Engineer: The target is human HMCES: CGRTSCHLPRDVLTRACAYQDRRGQQRLPEWRDPDKYCPSYNKSPQSNSPVLLSRLHFEKDADSSERIIAPMRWGLVPSWFKESDPSKLQFNTTNCRSDTVMEKRSFKVPLGKGRRCVVLADGFYEWQRCQGTNQRQPYFIYFPQIKTEKSGSIGAADSPENWEKVWDNWRLLTMAGIFDCWEPPEGGDVLYSYTIITVDSCKGLSDIHHRMPAILDGEEAVSKWLDFGEVSTQEALKLIHPTENITFHAVSSVVNNSRNNTPECLAPV

The starting nanobody, numbered sequentially, is: EVQLVESGGRLVRTGGSLRLSCAASGFDFSTYAMGWFRQAPGKEREVVAAISWHGGITYHADFVKGRFTISRDNAKNTVYLQMNSLKPEDTAVYYCAARSYQWYDSPKEYNYWGQGTQVTVSS

Predicted structure:
Amino acid sequence: CGRTSCHLPRDVLTRACAYQDRRGQQRLPEWRDPDKYCPSYNKSPQSNSPVLLSRLHFEKDADSSERIIAPMRWGLVPSWFKESDPSKLQFNTTNCRSDTVMEKRSFKVPLGKGRRCVVLADGFYEWQRCQGTNQRQPYFIYFPQIKTEKSGSIGAADSPENWEKVWDNWRLLTMAGIFDCWEPPEGGDVLYSYTIITVDSCKGLSDIHHRMPAILDGEEAVSKWLDFGEVSTQEALKLIHPTENITFHAVSSVVNNSRNNTPECLAPV
Amino acid sequence: EVQLVESGGRLVRTGGSLRLSCAASGFDFSTYAMGWFRQAPGKEREVVAAISWHGGITYHADFVKGRFTISRDNAKNTVYLQMNSLKPEDTAVYYCAARSYQWYDSPKEYNYWGQGTQVTVSS
Repeated sequence: CGRTSCHLPRDVLTRACAYQDRRGQQRLPEWRDPDKYCPSYNKSPQSNSPVLLSRLHFEKDADSSERIIAPMRWGLVPSWFKESDPSKLQFNTTNCRSDTVMEKRSFKVPLGKGRRCVVLADGFYEWQRCQGTNQRQPYFIYFPQIKTEKSGSIGAADSPENWEKVWDNWRLLTMAGIFDCWEPPEGGDVLYSYTIITVDSCKGLSDIHHRMPAILDGEEAVSKWLDFGEVSTQEALKLIHPTENITFHAVSSVVNNSRNNTPECLAPV
Repeated sequence: EVQLVESGGRLVRTGGSLRLSCAASGFDFSTYAMGWFRQAPGKEREVVAAISWHGGITYHADFVKGRFTISRDNAKNTVYLQMNSLKPEDTAVYYCAARSYQWYDSPKEYNYWGQGTQVTVSS
């Protein structure tokens, strides 16, 4: 998983993240660093994307079931990294394989500190290798969505009213992530960065790609992954598995160039 | 305290019409999506219709399309289900449900429920 769409305006995204705390109170997540949120149909590693995490990471004695939403850098920068430039990291932290997460210091250490997050996206892209050619067919992959009365198909987002029919009730993809906090050696702001945990693809995706992000399907899974105050690392890792509750469609090669940020990136072909 | 109170369920003949109402209190109605669900004896609760928090987007299950219409009045904190061309298969207890901002077709996603109102459609 190396490309996502996360294009919703901040207010629409925030409403899509409405949740209940452990007491049953309906809440919206509280933003940190909202000005760093850069919506785009075409997010790549090193860009910022919004994640959910427990309020307890920021506030002593906070209710660990309460959620913060914050943009973080995609590509985990370990707290022990000594260079001044994160791009000099000698290994790829865009993804973390679930089968080796407890063997890799870059992921094991922050996971042991409870640094679990939920990575938000409209969906993700994968490229299917076509037999007999070097060409690859991109697909947009996302949670199944409920049809609306006003023809809410993805390809119909050509006006504000049509966009709203598709996206106002969009079920955001929720992926399991690990984050870390890096203090630049020369000073300045702490860098928050994340990796997306991956698993073997479910049967439904195996013809497209052999790996998929670890998807947290439903509020119970999301709550347990986030709540490091009440849910141990061992229990949280039981949430990490493939899911068949996923759908997809082919998209044009417009998405191949990461600078293209248009609805055409995820439109069905 | 959150309350959803359905009304309007009664006995009607096949082909008849009926309007259900659900009055809401104890929360900011204008920030909630609303749904109508039904449950016949021995069957699972199923979505009938849903409406967005702002009222501009609606959903109707295929088995009621063209016959039932969901609507809401945010000034009165009320959601409605207009039921036309009723069939004996529509006999069920009808429930009103609320969820913050987004609606879903699964009962598990809704946090607030009414007590239900019985609709009976005779041959």

Analyst: Every structure, gain, loss and neutral result here is a computational estimate, not a measurement.

Engineer: Binder T58 in CDR2 grazes target T148 and E149, while Q102 in CDR3 rests on target A16 and N169 and hydrogen-bonds to W170's backbone. Would T58N/Q102R be expected to raise or lower binding?

Analyst: Neither, most likely. N58 stays peripheral, and R102 keeps target A16 while bonding to the N169 and W170 backbones, apparently an even trade. The starting design remains our template.

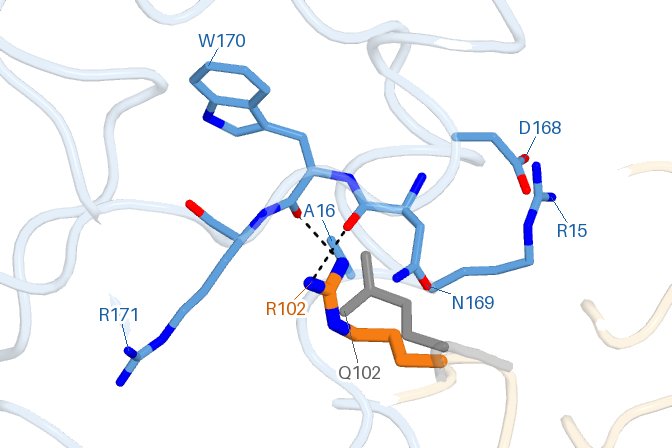
Q102R near target A16, N169 and W170, with the old side chain gray, the new one orange and target residues blue. Only one of the repeated predictions is pictured each time, with dashes for its possible hydrogen bonds; the text goes by what most predictions agree on, which may be fewer bonds.

Engineer: In CDR3, W103 and D105 both contact target I146, and W103 also meets N169 through packing and a backbone hydrogen bond. How's predicted binding affected by W103N/D105W?

Analyst: Very negatively. No reliable pose emerges. Losing the ring at 103 may be responsible, though added bulk at 105 could also hurt.

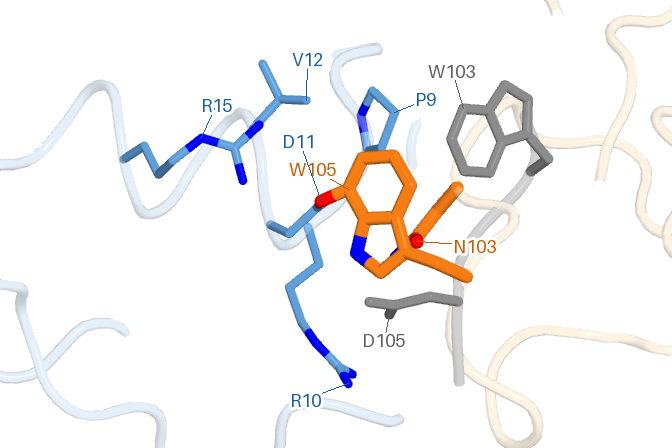
W103N/D105W near target R10, D11 and R15, with the old binder overlaid on the new pose.

Engineer: Y101F/W103F changes that same tryptophan and a CDR3 tyrosine lying against target R15 and L28. Is this variant a downgrade?

Analyst: No, a large predicted upgrade, and the new template. Both phenylalanines keep the old contacts, and F103 adds target T148. Binder G56 and T58 gain hydrogen bonds to target S151 and E149, though CDR2 loses contact with E164. A smaller ring at 103 may seat better, but this variant cannot separate the swaps.

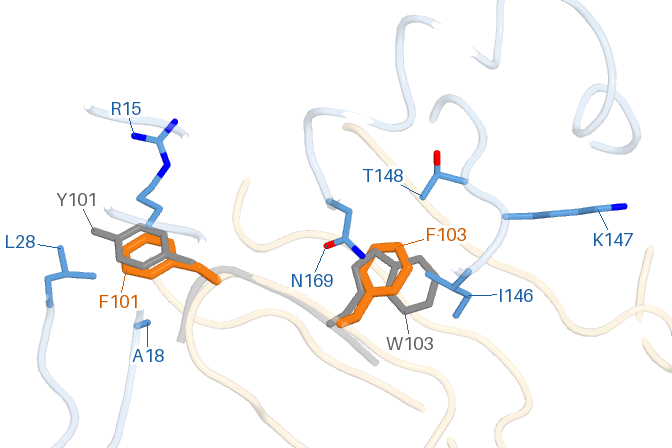
Y101F/W103F among target R15, L28, I146, T148 and N169.

Engineer: Binder F101 touches target R15 and L28, and Y104, also in CDR3, leans on target R171. Is F101Y/Y104Q favourable or unfavourable?

Analyst: Neither; the prediction looks neutral. Y101 keeps both partners, Q104 only brushes target I146 and R171, and some contacts with target Q20 and Q26 disappear. The hydroxyl at 101 seems unimportant, which points to W103F for the earlier gain.

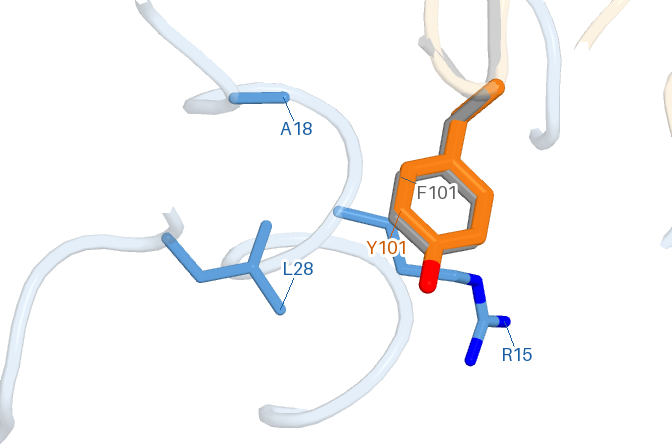
F101Y beside target R15, A18 and L28.

Engineer: In CDR2, W53 lies against target R15, and T58 bonds to target E149 and touches S151. Binder Q102 and F103 cover target A16, I146, T148, N169 and W170. Does W53D/T58N/Q102L/F103Q lose or gain affinity?

Analyst: It loses predicted affinity heavily, with no dependable pose to interpret. Removing two aromatic side chains plausibly strips away packing, but no single swap can be blamed.

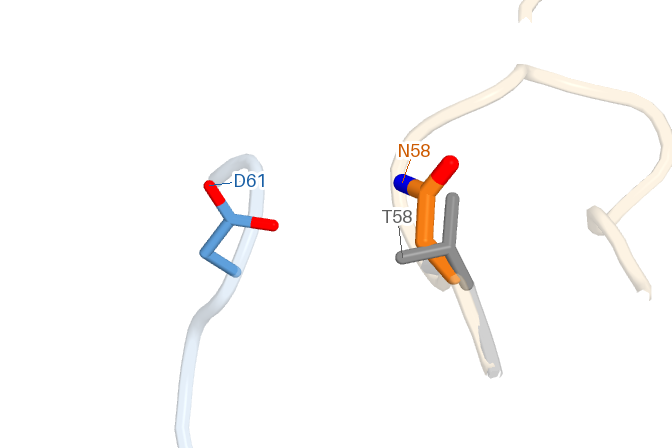
T58N near target D61, with the old binder overlaid on the new pose.

Engineer: H54 in CDR2 has no stable partner in this template, and F101 sits against target R15 and L28. Should H54R/F101Y raise or lower binding?

Analyst: Neither; binding is expected to stay level. R54 only skims target E161 and E164, probably too loosely for the opposite charges to help. Y101 keeps the same contacts.

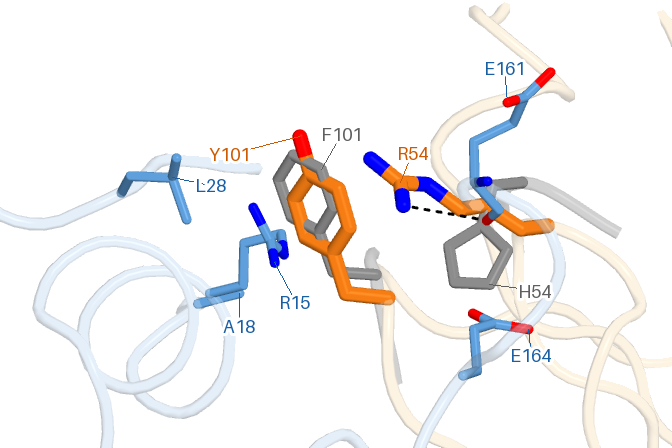
H54R/F101Y with target R15, L28, E161 and E164.

Engineer: Within CDR3, S100 grazes target A18 and Q26, F101 meets target R15 and L28, D105 touches target I146, and E109 has no lasting contact. What does S100P/F101Y/D105S/E109D do to binding?

Analyst: It improves predicted binding and becomes the template. P100 nestles against target A18 and Q26, Y101 trades target L28 for A18, S105 keeps I146, and D109 brushes target R171. Binder Y32 and Y112 gain hydrogen bonds to target Q26 and Q20. Proline may stiffen the loop while adding nonpolar contact, though its effect isn't isolated.

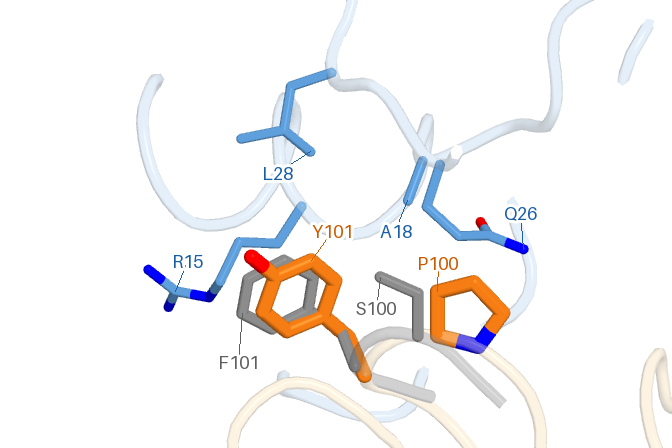
S100P/F101Y beside target R15, A18, Q26 and L28.

Engineer: S52 in CDR2 lacks a steady partner. Binder Q102 contacts target A16 and N169 and bonds to the D168 and W170 backbones, and S105 touches target I146. Should S52A/Q102M/S105D count as a downgrade?

Analyst: No, essentially a lateral move in the predictions. A52 remains unengaged and D105 keeps target I146. M102 gives up the hydrogen bonds but lies against target A16, N169 and W170, so packing may compensate.

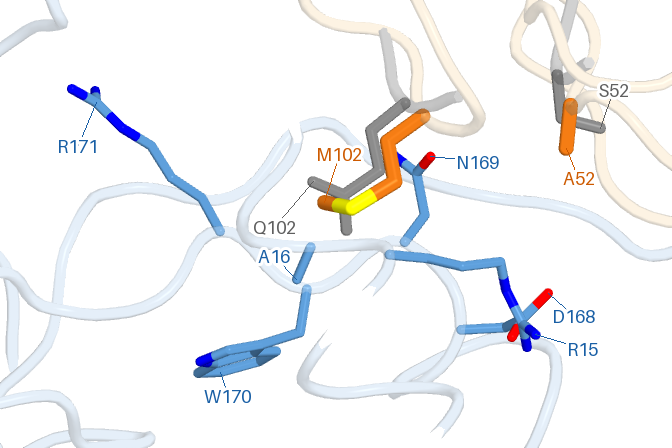
S52A/Q102M with target A16, D168, N169 and W170.

Engineer: S52A/S105D/N111S repeats two of those swaps and changes a CDR3 asparagine that touches and hydrogen-bonds to target Q20. Favourable or unfavourable?

Analyst: Neither, as modelled. A52 and D105 behave as before, while the shorter S111 hardly reaches target Q20 and Q26. The asparagine's bond therefore seems dispensable.

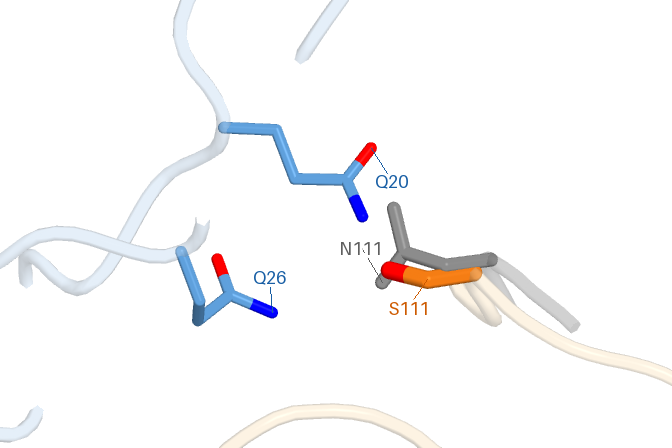
N111S beside target Q20 and Q26.

Engineer: Binder T58 holds target E149 through a backbone-to-backbone hydrogen bond and a side-chain one. Does T58E lose or gain affinity?

Analyst: Neither gain nor loss is predicted. E58 keeps the backbone bond and now touches and bonds to target S151, which may offset placing a negative charge beside target E149.

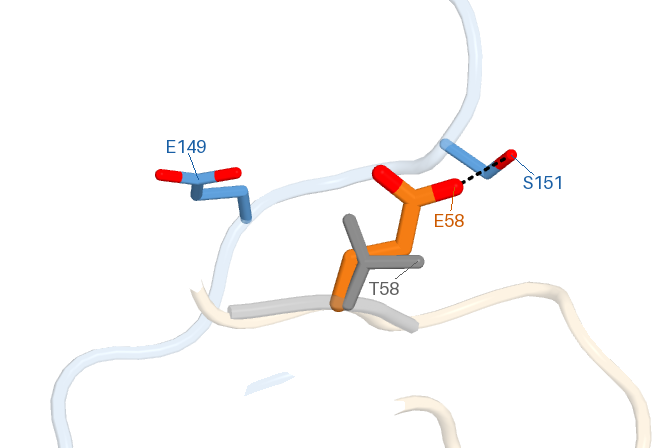
T58E beside target E149 and S151.

Engineer: T58K/Y101W/D109Q changes that threonine, the tyrosine on target R15 and A18, and the aspartate grazing target R171. Would you expect it to raise or lower binding?

Analyst: Lower it, most likely. K58 keeps only the backbone bond to target E149, forming no salt bridge, W101 loses target A18, and Q109 stays marginal. Binder Y32 and W53 also leave target Q26 and R15. The larger ring may disturb its neighbours, but the swaps aren't separated.

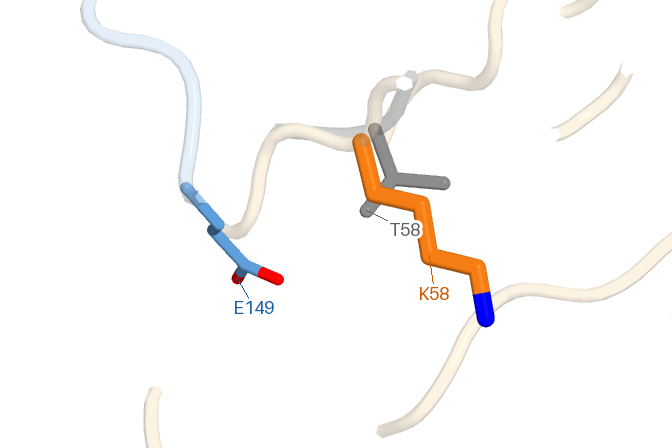
T58K beside target E149.

Engineer: Binder S105 rests against target I146. How's binding affected by S105E?

Analyst: It isn't, really, according to the prediction. E105 scarcely meets I146, and binder Y32 and Y112 lose their bonds to target Q26 and Q20. With serine, aspartate and glutamate all tolerated, position 105 probably contributes little.

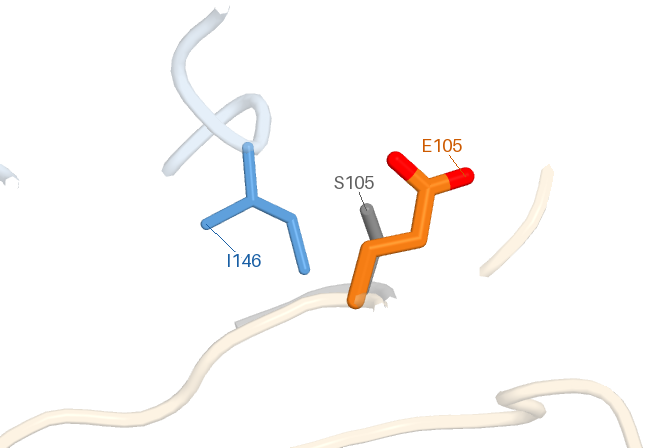
S105E beside target I146.

Engineer: In CDR3, S106 has no stable contact, while K108 forms a salt bridge with target D217. Is S106R/K108S a downgrade from the template?

Analyst: No, a predicted upgrade, and it is carried forward. R106 takes over the bridge to target D217 as S108 disengages. Arginine may reach that carboxylate more comfortably from 106, despite the nearby positive charge of target R171, but the contacts alone don't explain the gain.

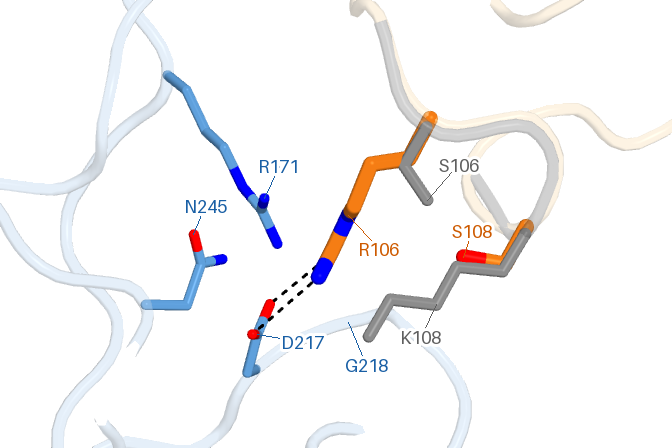
S106R/K108S near target R171, D217, G218 and N245.

Engineer: I57 in CDR2 lies against target K165 and D168. Binder F103 covers target I146 and N169, with its backbone bonded to the latter. Is I57K/F103N favourable or unfavourable?

Analyst: Strongly unfavourable in the prediction. K57 gains a salt bridge to target D168 and a bond to E164's backbone, and N103 adds a bond to target N169. However, both positions lose their packing, and binder Q102 loses its bond to target W170. Polar contacts apparently cannot replace nonpolar surface here.

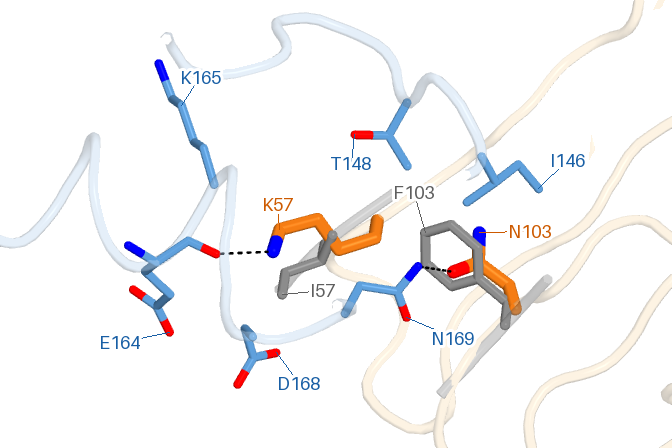
I57K/F103N among target I146, E164, K165, D168 and N169.

Engineer: Which design is best overall?

Analyst: The one carrying S100P/W103F/D105S/S106R/K108S/E109D, predicted to bind far better than the start: EVQLVESGGRLVRTGGSLRLSCAASGFDFSTYAMGWFRQAPGKEREVVAAISWHGGITYHADFVKGRFTISRDNAKNTVYLQMNSLKPEDTAVYYCAARPYQFYSRPSDYNYWGQGTQVTVSS

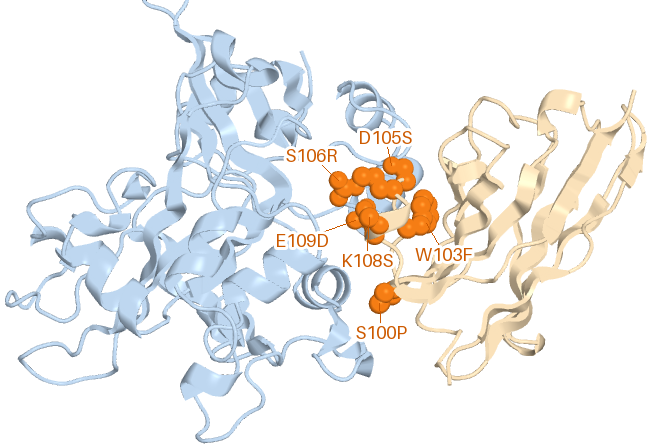
The final complex, with the target pale blue, the binder pale orange and side chains that differ from the start as orange spheres.

Engineer: What does this target want from a binder?

Analyst: The predictions favor an interface centred on CDR3, with phenylalanine at 103 against target I146 and N169. They also favor tyrosine or phenylalanine at 101 on target R15, proline at 100 by target A18 and Q26, and arginine at 106, paired with serine at 108, reaching target D217. These preferences are inferred from combined swaps. In CDR2, W53 and I57 supply nonpolar contact with target R15, K165 and D168.

Binder position 102 accepts glutamine, arginine or methionine, all long enough to reach target A16, and 58, 105 and 111 tolerate some polar swaps. Above all, avoid a polar residue at 103, since every variant with one fares far worse. Be wary, too, of tryptophan at 101 and of trading packing for charge pairs.